Editing a nanobody against a Moraxella winged helix-turn-helix protein

The target is a winged helix-turn-helix domain-containing protein from Moraxella, possibly a single domain of it.

Target sequence: MNNKQSNQITHADAVMAELAKGRHISYREMIIELGINHPKDIILKLRKAGQPIERYRVNHANGKHHYNFYLA

Starting nanobody, numbered sequentially along the chain: QVQLVESGGGLVQAGDSLRLSCAASGRTRLIGYIAWFRQAPGKEREFVAAINWRDGKTYYADSVRGRFTISKDNAKNTVNLRMNSLKSEDTAIYYCAAVFYVSLNALRNEELYYYWGQGTQVTVSS

The predicted pose of the binder on its target:
């Protein structure tokens, strides 16, 4: 169990780990699964750090949409 | 994807020097850090050293500071670990690992490194 090491990781570390595994992740998943209150700021930080993060739109039947992010 | 291959391990005597190499291939331009970890028999794997792939800044575990030097050979996409003044306590399998992004506070956290080499054995006899 690596609880002490996990307590030192940042939200950017956590999101990047998911993207590096090949996961396509949404803002809602970042909020719910990773506990991130402001996931847009995390994506902006990682892009500024040079990570080629892209997105695609997913449309819902109710006229709403969301984006999934992935490491291009 | 990044592939890592370690080399340079072997049997040496206490006080000797040894140089390990980690050759990187694949999407190497996305690498943020390359780190060395080691695992002695019956012990947990531990951080040894890391180098920032882009700016070359280096980081060391206290147990190796002053004895080990990590460096990057840009022409060969290779990271080297020069180990001086080797002790029996340095006997371990040495692994190189890569991560695209990690905060400095988490640099030593092996769980964040997604790409790993196969390991190379270093044995230091007295």
């Amino acid at each position: 169990m690596n609880n002490k090491q996990s307590n030192q990781i940042t939200h950017a570390d956590a999101v990047m780990a998911e993207l590096a595994k090949g996961r396509h992740i949404s803002y809602r998943e970042m909020i719910i699964e990773l506990g991130i209150n402001h996931p847009k700021d995390i994506i902006l930080k990682l892009r500024k750090a040079g990570q080629p993060i892209e997105r695609y739109r997913v449309n819902h039947a109710n006229g709403k949409h969301h984006y999934n992010f992935y490491l291009a | 994807q990044v592939q890592l291959v370690e080399s340079g391990g072997g049997l040496v005597q206490a006080g000797d020097s040894l140089r390990l190499s980690c050759a990187a291939s694949g999407r190497t331009r996305l690498i943020g850090y390359i780190a060395w970890f080691r695992q002695a028999p019956g012990k947990e794997r531990e951080f040894v050293a890391a180098i920032n792939w882009r700016d070359g800044k280096t980081y060391y575990a206290d147990s190796v500071r002053g004895r080990f030097t990590i460096s990057k050979d840009n022409a060969k996409n290779t990271v080297n670990l020069r180990m001086n003044s080797l002790k029996s306590e340095d006997t371990a399998i040495y692994y190189c690992a890569a991560v695209f992004y990690v905060s400095l506070n988490a640099l030593r956290n092996e769980e964040l490194y997604y790409y790993w080499g196969q390991g190379t054995q270093v044995t230091v006899s007295s």

All structures and changes in binding described here are computational predictions, not experimental observations.

The first design changes Leu30 to Glu in CDR1 of the starting nanobody, which serves as the initial reference. Leu30 rests against target Pro52. The edit is predicted to diminish binding and is dropped. Glutamate still reaches Pro52, but a charged side chain is probably a poorer partner for the nonpolar proline ring.

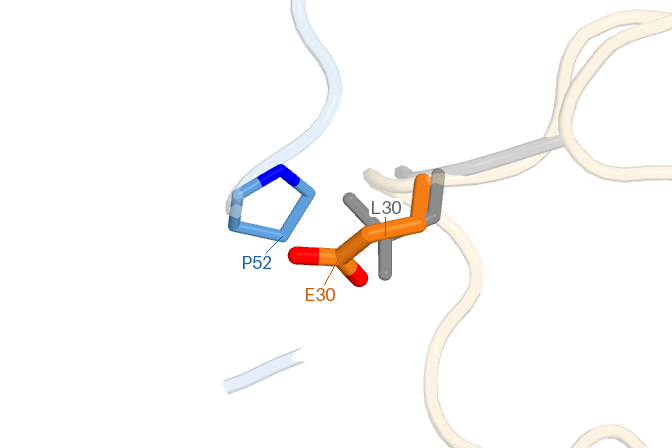
Leu30 to Glu beside target Pro52, with the old side chain in gray, the new one in orange and the target in blue. Here and below, any dashes link polar atoms that lie close in one sampled model; only those that persist from model to model count as bonds in the text.

In CDR2, the next edit is Arg54 to Thr. The arginine only grazes target Ala49 and Gln51. Predicted binding is about the same, and the reference stays. Threonine makes no lasting contact with the target, which suggests that the arginine's glancing contacts contribute little.

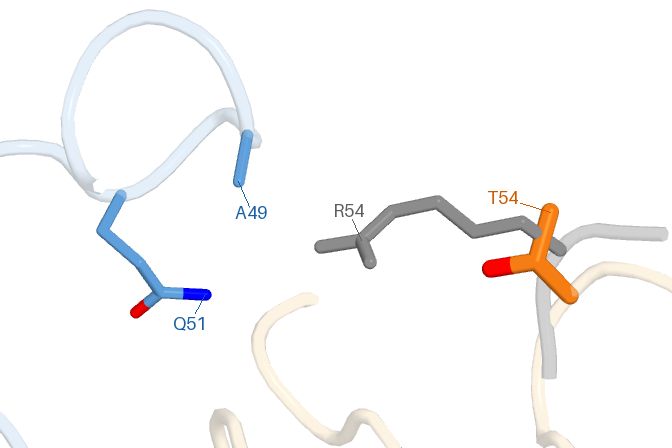
Arg54 to Thr, with target Ala49 and Gln51.

Asn109 to Leu alters a CDR3 residue that lightly brushes target Gln5 and Ile9. The calculation favors this design, and it becomes the reference. Leu109 settles against Ile9, while binder Ala106 loses its contact with that residue. A hydrophobic side chain plausibly suits the isoleucine better than a polar amide that hardly engages it.

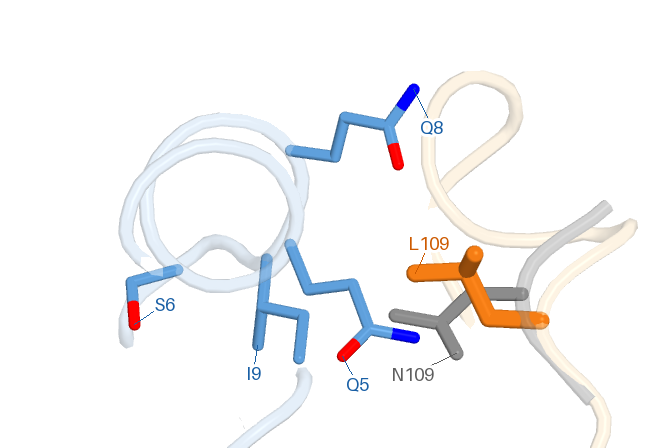
Asn109 to Leu, with target Gln5, Ser6, Gln8 and Ile9.

With Leu109 in place, the next design changes Phe100 to Leu in CDR3. The phenylalanine lies against target Met16 and Leu71, and its backbone hydrogen-bonds to target Gln51. The edit is predicted to boost binding and is carried forward. Leu100 keeps the Met16 contact and the backbone bond but gives up Leu71. Elsewhere, binder Leu109 gains contact with target Gln8, and binder Tyr114 loses contact with target Ala17. The smaller side chain may let the loop sit more comfortably, though the contacts alone do not explain the gain.

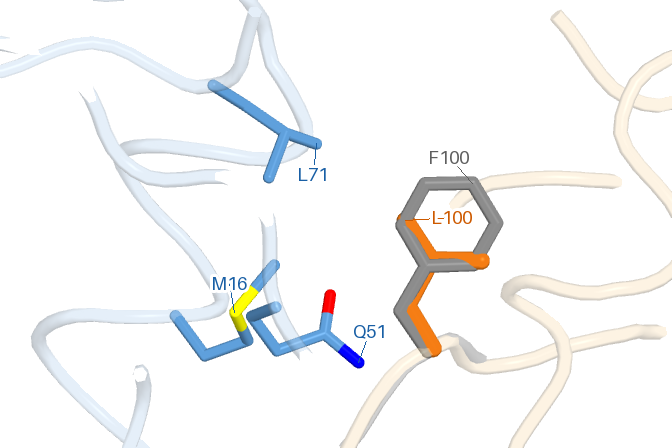
Phe100 to Leu, with target Met16, Gln51 and Leu71.

Tyr114 to Arg replaces a CDR3 ring that leans on target Ala20 and Lys21. The design is disfavored by the calculation and set aside. Arg114 touches Lys21 but no longer Ala20. Placing a positive charge beside the lysine is a likely cost, and the lost Ala20 contact may add to it.

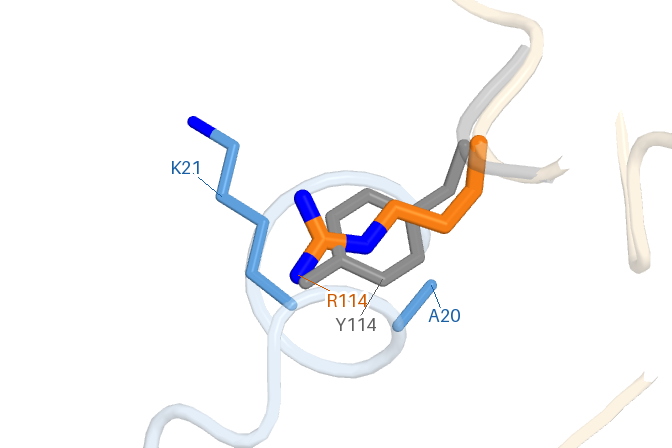
Tyr114 to Arg, with target Ala20 and Lys21.

One design combines Leu30 to Phe, Ser103 to Gly and Ala106 to Leu. In the reference, Leu30 touches target Pro52, Ala106 is again against target Ile9, and Ser103 in CDR3 hydrogen-bonds to target Asp13 through backbone and side chain. The combination is predicted to diminish binding greatly, and none of it is kept. The nanobody cannot be placed reliably on the target, so there are no new contacts to read. Loss of the serine hydroxyl or crowding by the larger residues could be responsible, but this design cannot separate them.

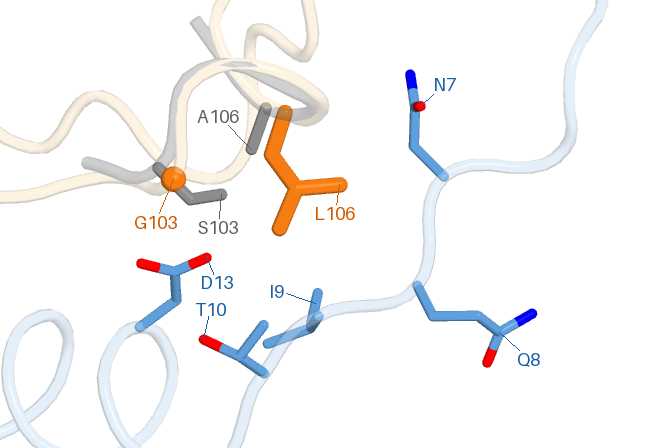
Ala106 to Leu and Ser103 to Gly, with target Asn7, Gln8, Ile9, Thr10 and Asp13.

Leu112 to Val shortens a CDR3 side chain that spans target Ile9 and Asp13. The calculation disfavors it, so Leu112 stays. Valine retains only Ile9, apparently lacking the reach to cover Asp13 as well. A hydrogen bond appears between binder Tyr115 and the backbone of target Ala20, but it does not make up the difference.

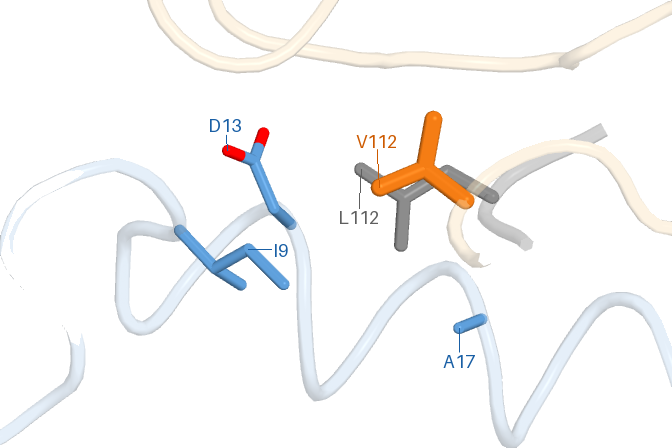
Leu112 to Val, with target Ile9, Asp13 and Ala17.

Ser103 to Ala removes just the hydroxyl that the binder's serine offers to target Asp13. This edit is predicted to diminish binding sharply and is discarded. No dependable bound arrangement emerges. Since nothing else is edited, the bond from the hydroxyl to the aspartate looks like an anchor of the interface, and its loss may also account for the earlier design containing Gly103.

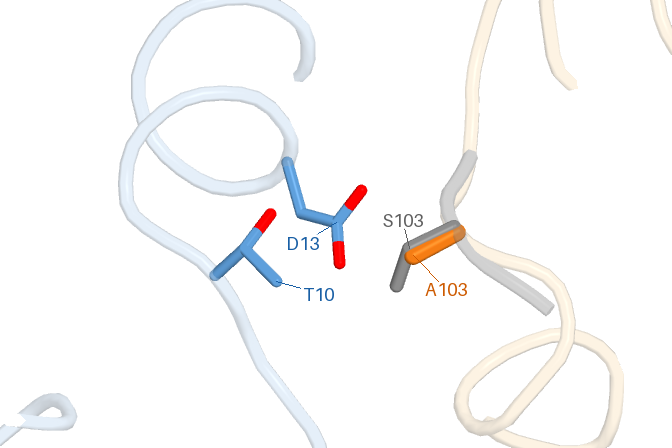
Ser103 to Ala, with target Thr10 and Asp13.

At the same position, Ser103 to Asn presents target Asp13 with an amide in place of the hydroxyl. The design is strongly disfavored by the calculation, and serine is retained. Asn103 presses against target Thr10 and Asp13 and keeps the backbone bond, but its side chain makes no hydrogen bond to Asp13. Binder Tyr115 again bonds to the target's Ala20 backbone. Polarity alone seems insufficient here: the site probably needs the short reach and geometry of serine.

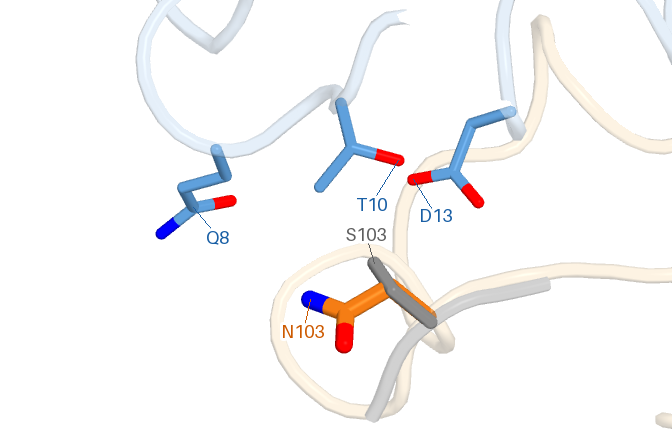
Ser103 to Asn, with target Gln8, Thr10 and Asp13.

Next comes Tyr101 to Ile in CDR3. The tyrosine nestles among Ala12, Met16, Leu46 and Ala49, all in helices of the target. The edit is predicted to diminish binding by a wide margin, leaving the reference unchanged. The modelled complex is too uncertain to interpret. Isoleucine is hydrophobic, but its short, branched shape probably cannot fill the space occupied by the long, flat tyrosine.

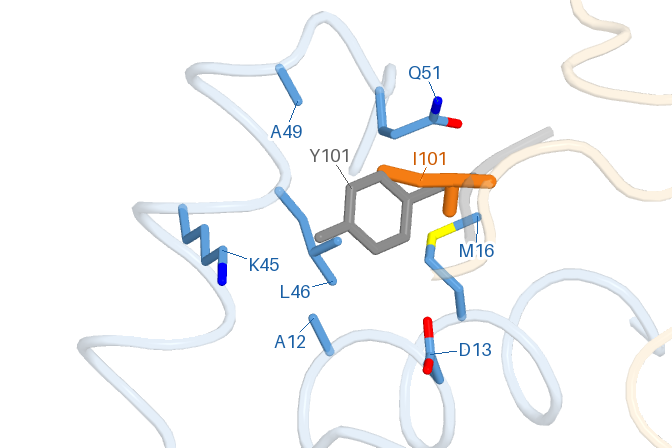
Tyr101 to Ile, with target residues including Ala12, Met16, Leu46 and Ala49.

Arg27 to Lys edits the CDR1 residue that hydrogen-bonds to the backbone of target Ala72. The calculation disfavors the swap, and it is not kept. Lysine makes the same bond, and binder Tyr115 picks up the target's Ala20 backbone, so the contacts do not explain the result. Arginine's broader, planar guanidinium group may offer better bonding geometry.

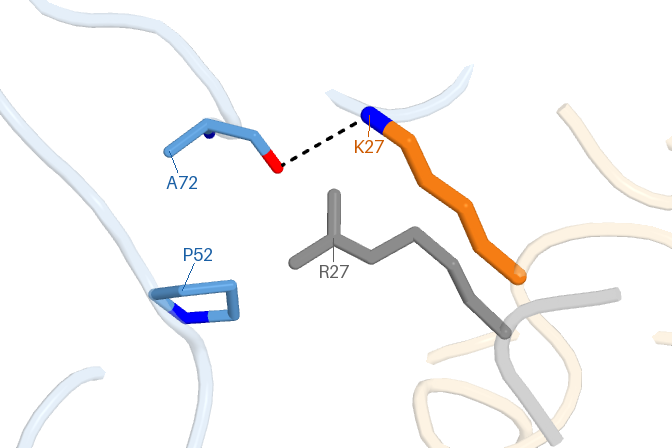
Arg27 to Lys, with target Pro52 and Ala72.

Glu111 to Lys reverses the charge of a CDR3 residue lying against target Gln5. The calculation shows no real preference, so the reference keeps glutamate. Lys111 has no persistent contact with the target, suggesting that neither this touch on Gln5 nor the sign of the charge matters much.

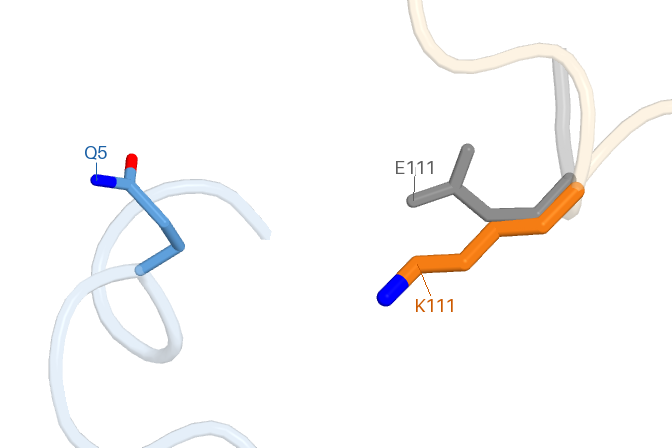
Glu111 to Lys, with target Gln5.

Back in CDR2, Arg54 to Phe puts an aromatic ring where arginine skims target Ala49 and Gln51. The edit is predicted to diminish binding and is dropped. Phenylalanine finds no stable partner on the target. Threonine had none either and was tolerated, so lost contact is not a sufficient explanation; a bulky hydrophobic ring left without a partner may be the cost.

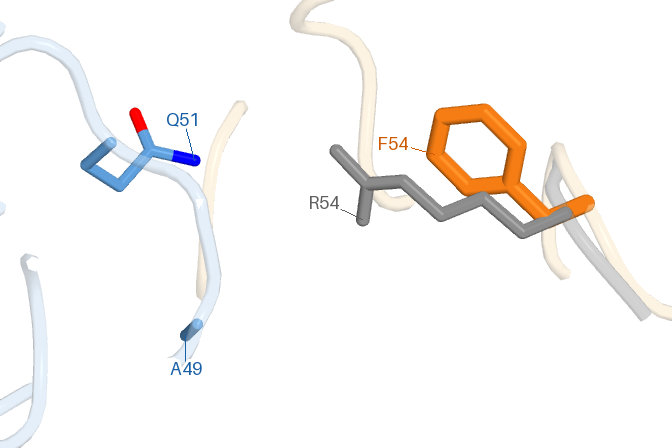
Arg54 to Phe, with target Ala49 and Gln51.

Arg54 to Lys keeps the binder's positive charge at the fringe of target Ala49 and Gln51. Binding is predicted to be essentially unchanged, and Arg54 remains. Lysine also fails to engage the target steadily. Taken with threonine and phenylalanine, this suggests a peripheral position that accepts polar residues, charged or not.

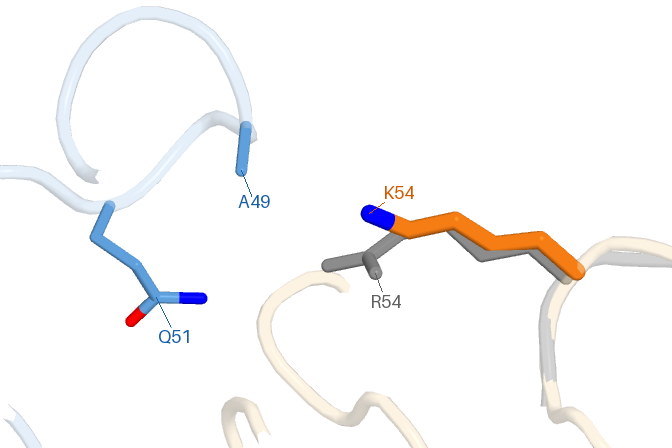
Arg54 to Lys, with target Ala49 and Gln51.

Another design joins Leu30 to Asn, Tyr101 to Asn and Leu112 to Gly. Leu30 covers target Pro52, Tyr101 sits among target Ala12, Met16, Leu46 and Ala49, and Leu112 meets target Ile9 and Asp13. The set is heavily disfavored by the calculation and discarded. The prediction does not settle on a trustworthy complex. Stripping so much nonpolar surface is the likely cause, in line with the single edits at these positions, although each edit's share is unknown.

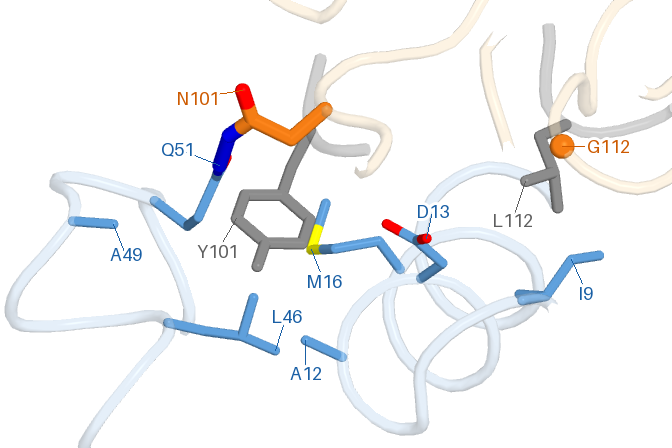
Tyr101 to Asn and Leu112 to Gly, with target residues including Ile9, Asp13, Met16 and Leu46.

Gly56 to Arg, Leu109 to His and Tyr114 to Ala are made together. In the reference, Gly56 in CDR2 has no regular target contact, Leu109 lies against target Gln8, and Tyr114 touches target Ala20 and Lys21. The design is predicted to boost binding and becomes the reference. Arg56 also lacks a steady partner. His109 hydrogen-bonds to the backbone of target Gln5 and fits against Gln5 and Ile9. Ala114 keeps Ala20 and releases Lys21, while binder Tyr115 now rests on Ala20 and bonds to its backbone.

Histidine may suit its site by combining a ring for packing with a hydrogen-bonding nitrogen, and the small alanine may make room for Tyr115. No edit is tested alone, so none can take the credit. The Tyr115 hydrogen bond also appears in disfavored designs and does not by itself signal a gain.

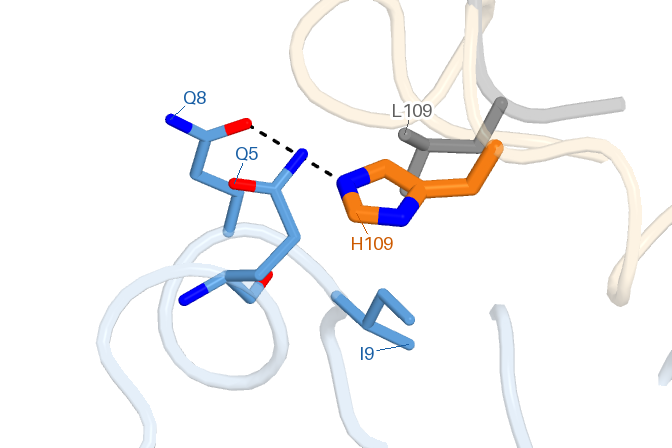
Leu109 to His, with target Gln5, Gln8 and Ile9.

This last design is the best overall. Relative to the start it carries Gly56 to Arg, Phe100 to Leu, Asn109 to His and Tyr114 to Ala. The calculation favors it by a large margin over the starting nanobody and models its interface with confidence.

Final nanobody: QVQLVESGGGLVQAGDSLRLSCAASGRTRLIGYIAWFRQAPGKEREFVAAINWRDRKTYYADSVRGRFTISKDNAKNTVNLRMNSLKSEDTAIYYCAAVLYVSLNALRHEELYAYWGQGTQVTVSS

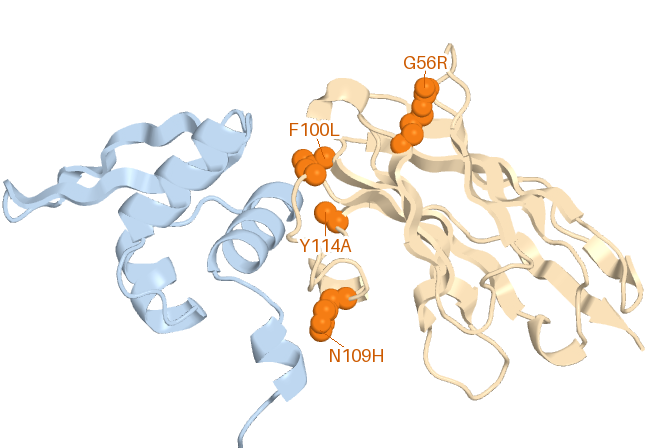
The whole final complex, with the target in pale blue, the binder in pale orange and side chains that differ from the start as orange spheres.

Against this target, the predictions favor an interface carried mainly by CDR3. Its core is binder Tyr101, whose ring sits among target Ala12, Met16, Leu46 and Ala49, and binder Ser103, whose hydroxyl and backbone bond to target Asp13. Around them, leucine is preferred to phenylalanine at binder position 100, against target Met16, and to valine at 112, across target Ile9 and Asp13. Binder position 109 does well with a side chain that packs along the target's Gln5 to Ile9 stretch: leucine as a single edit, or histidine in the company of Arg56 and Ala114. In that combination, binder Ala114 and Tyr115 cover target Ala20. In CDR1, the predictions favor arginine at 27 for the backbone of target Ala72 and nonpolar leucine at 30 for target Pro52.

The predictions argue most strongly against replacing binder Ser103, even with polar asparagine, or removing the ring of Tyr101. They also disfavor a negative charge at binder position 30, a positive one at 114 beside target Lys21, and a hydrophobic ring at 54. The polar swaps tried at binder positions 54 and 111 make little predicted difference.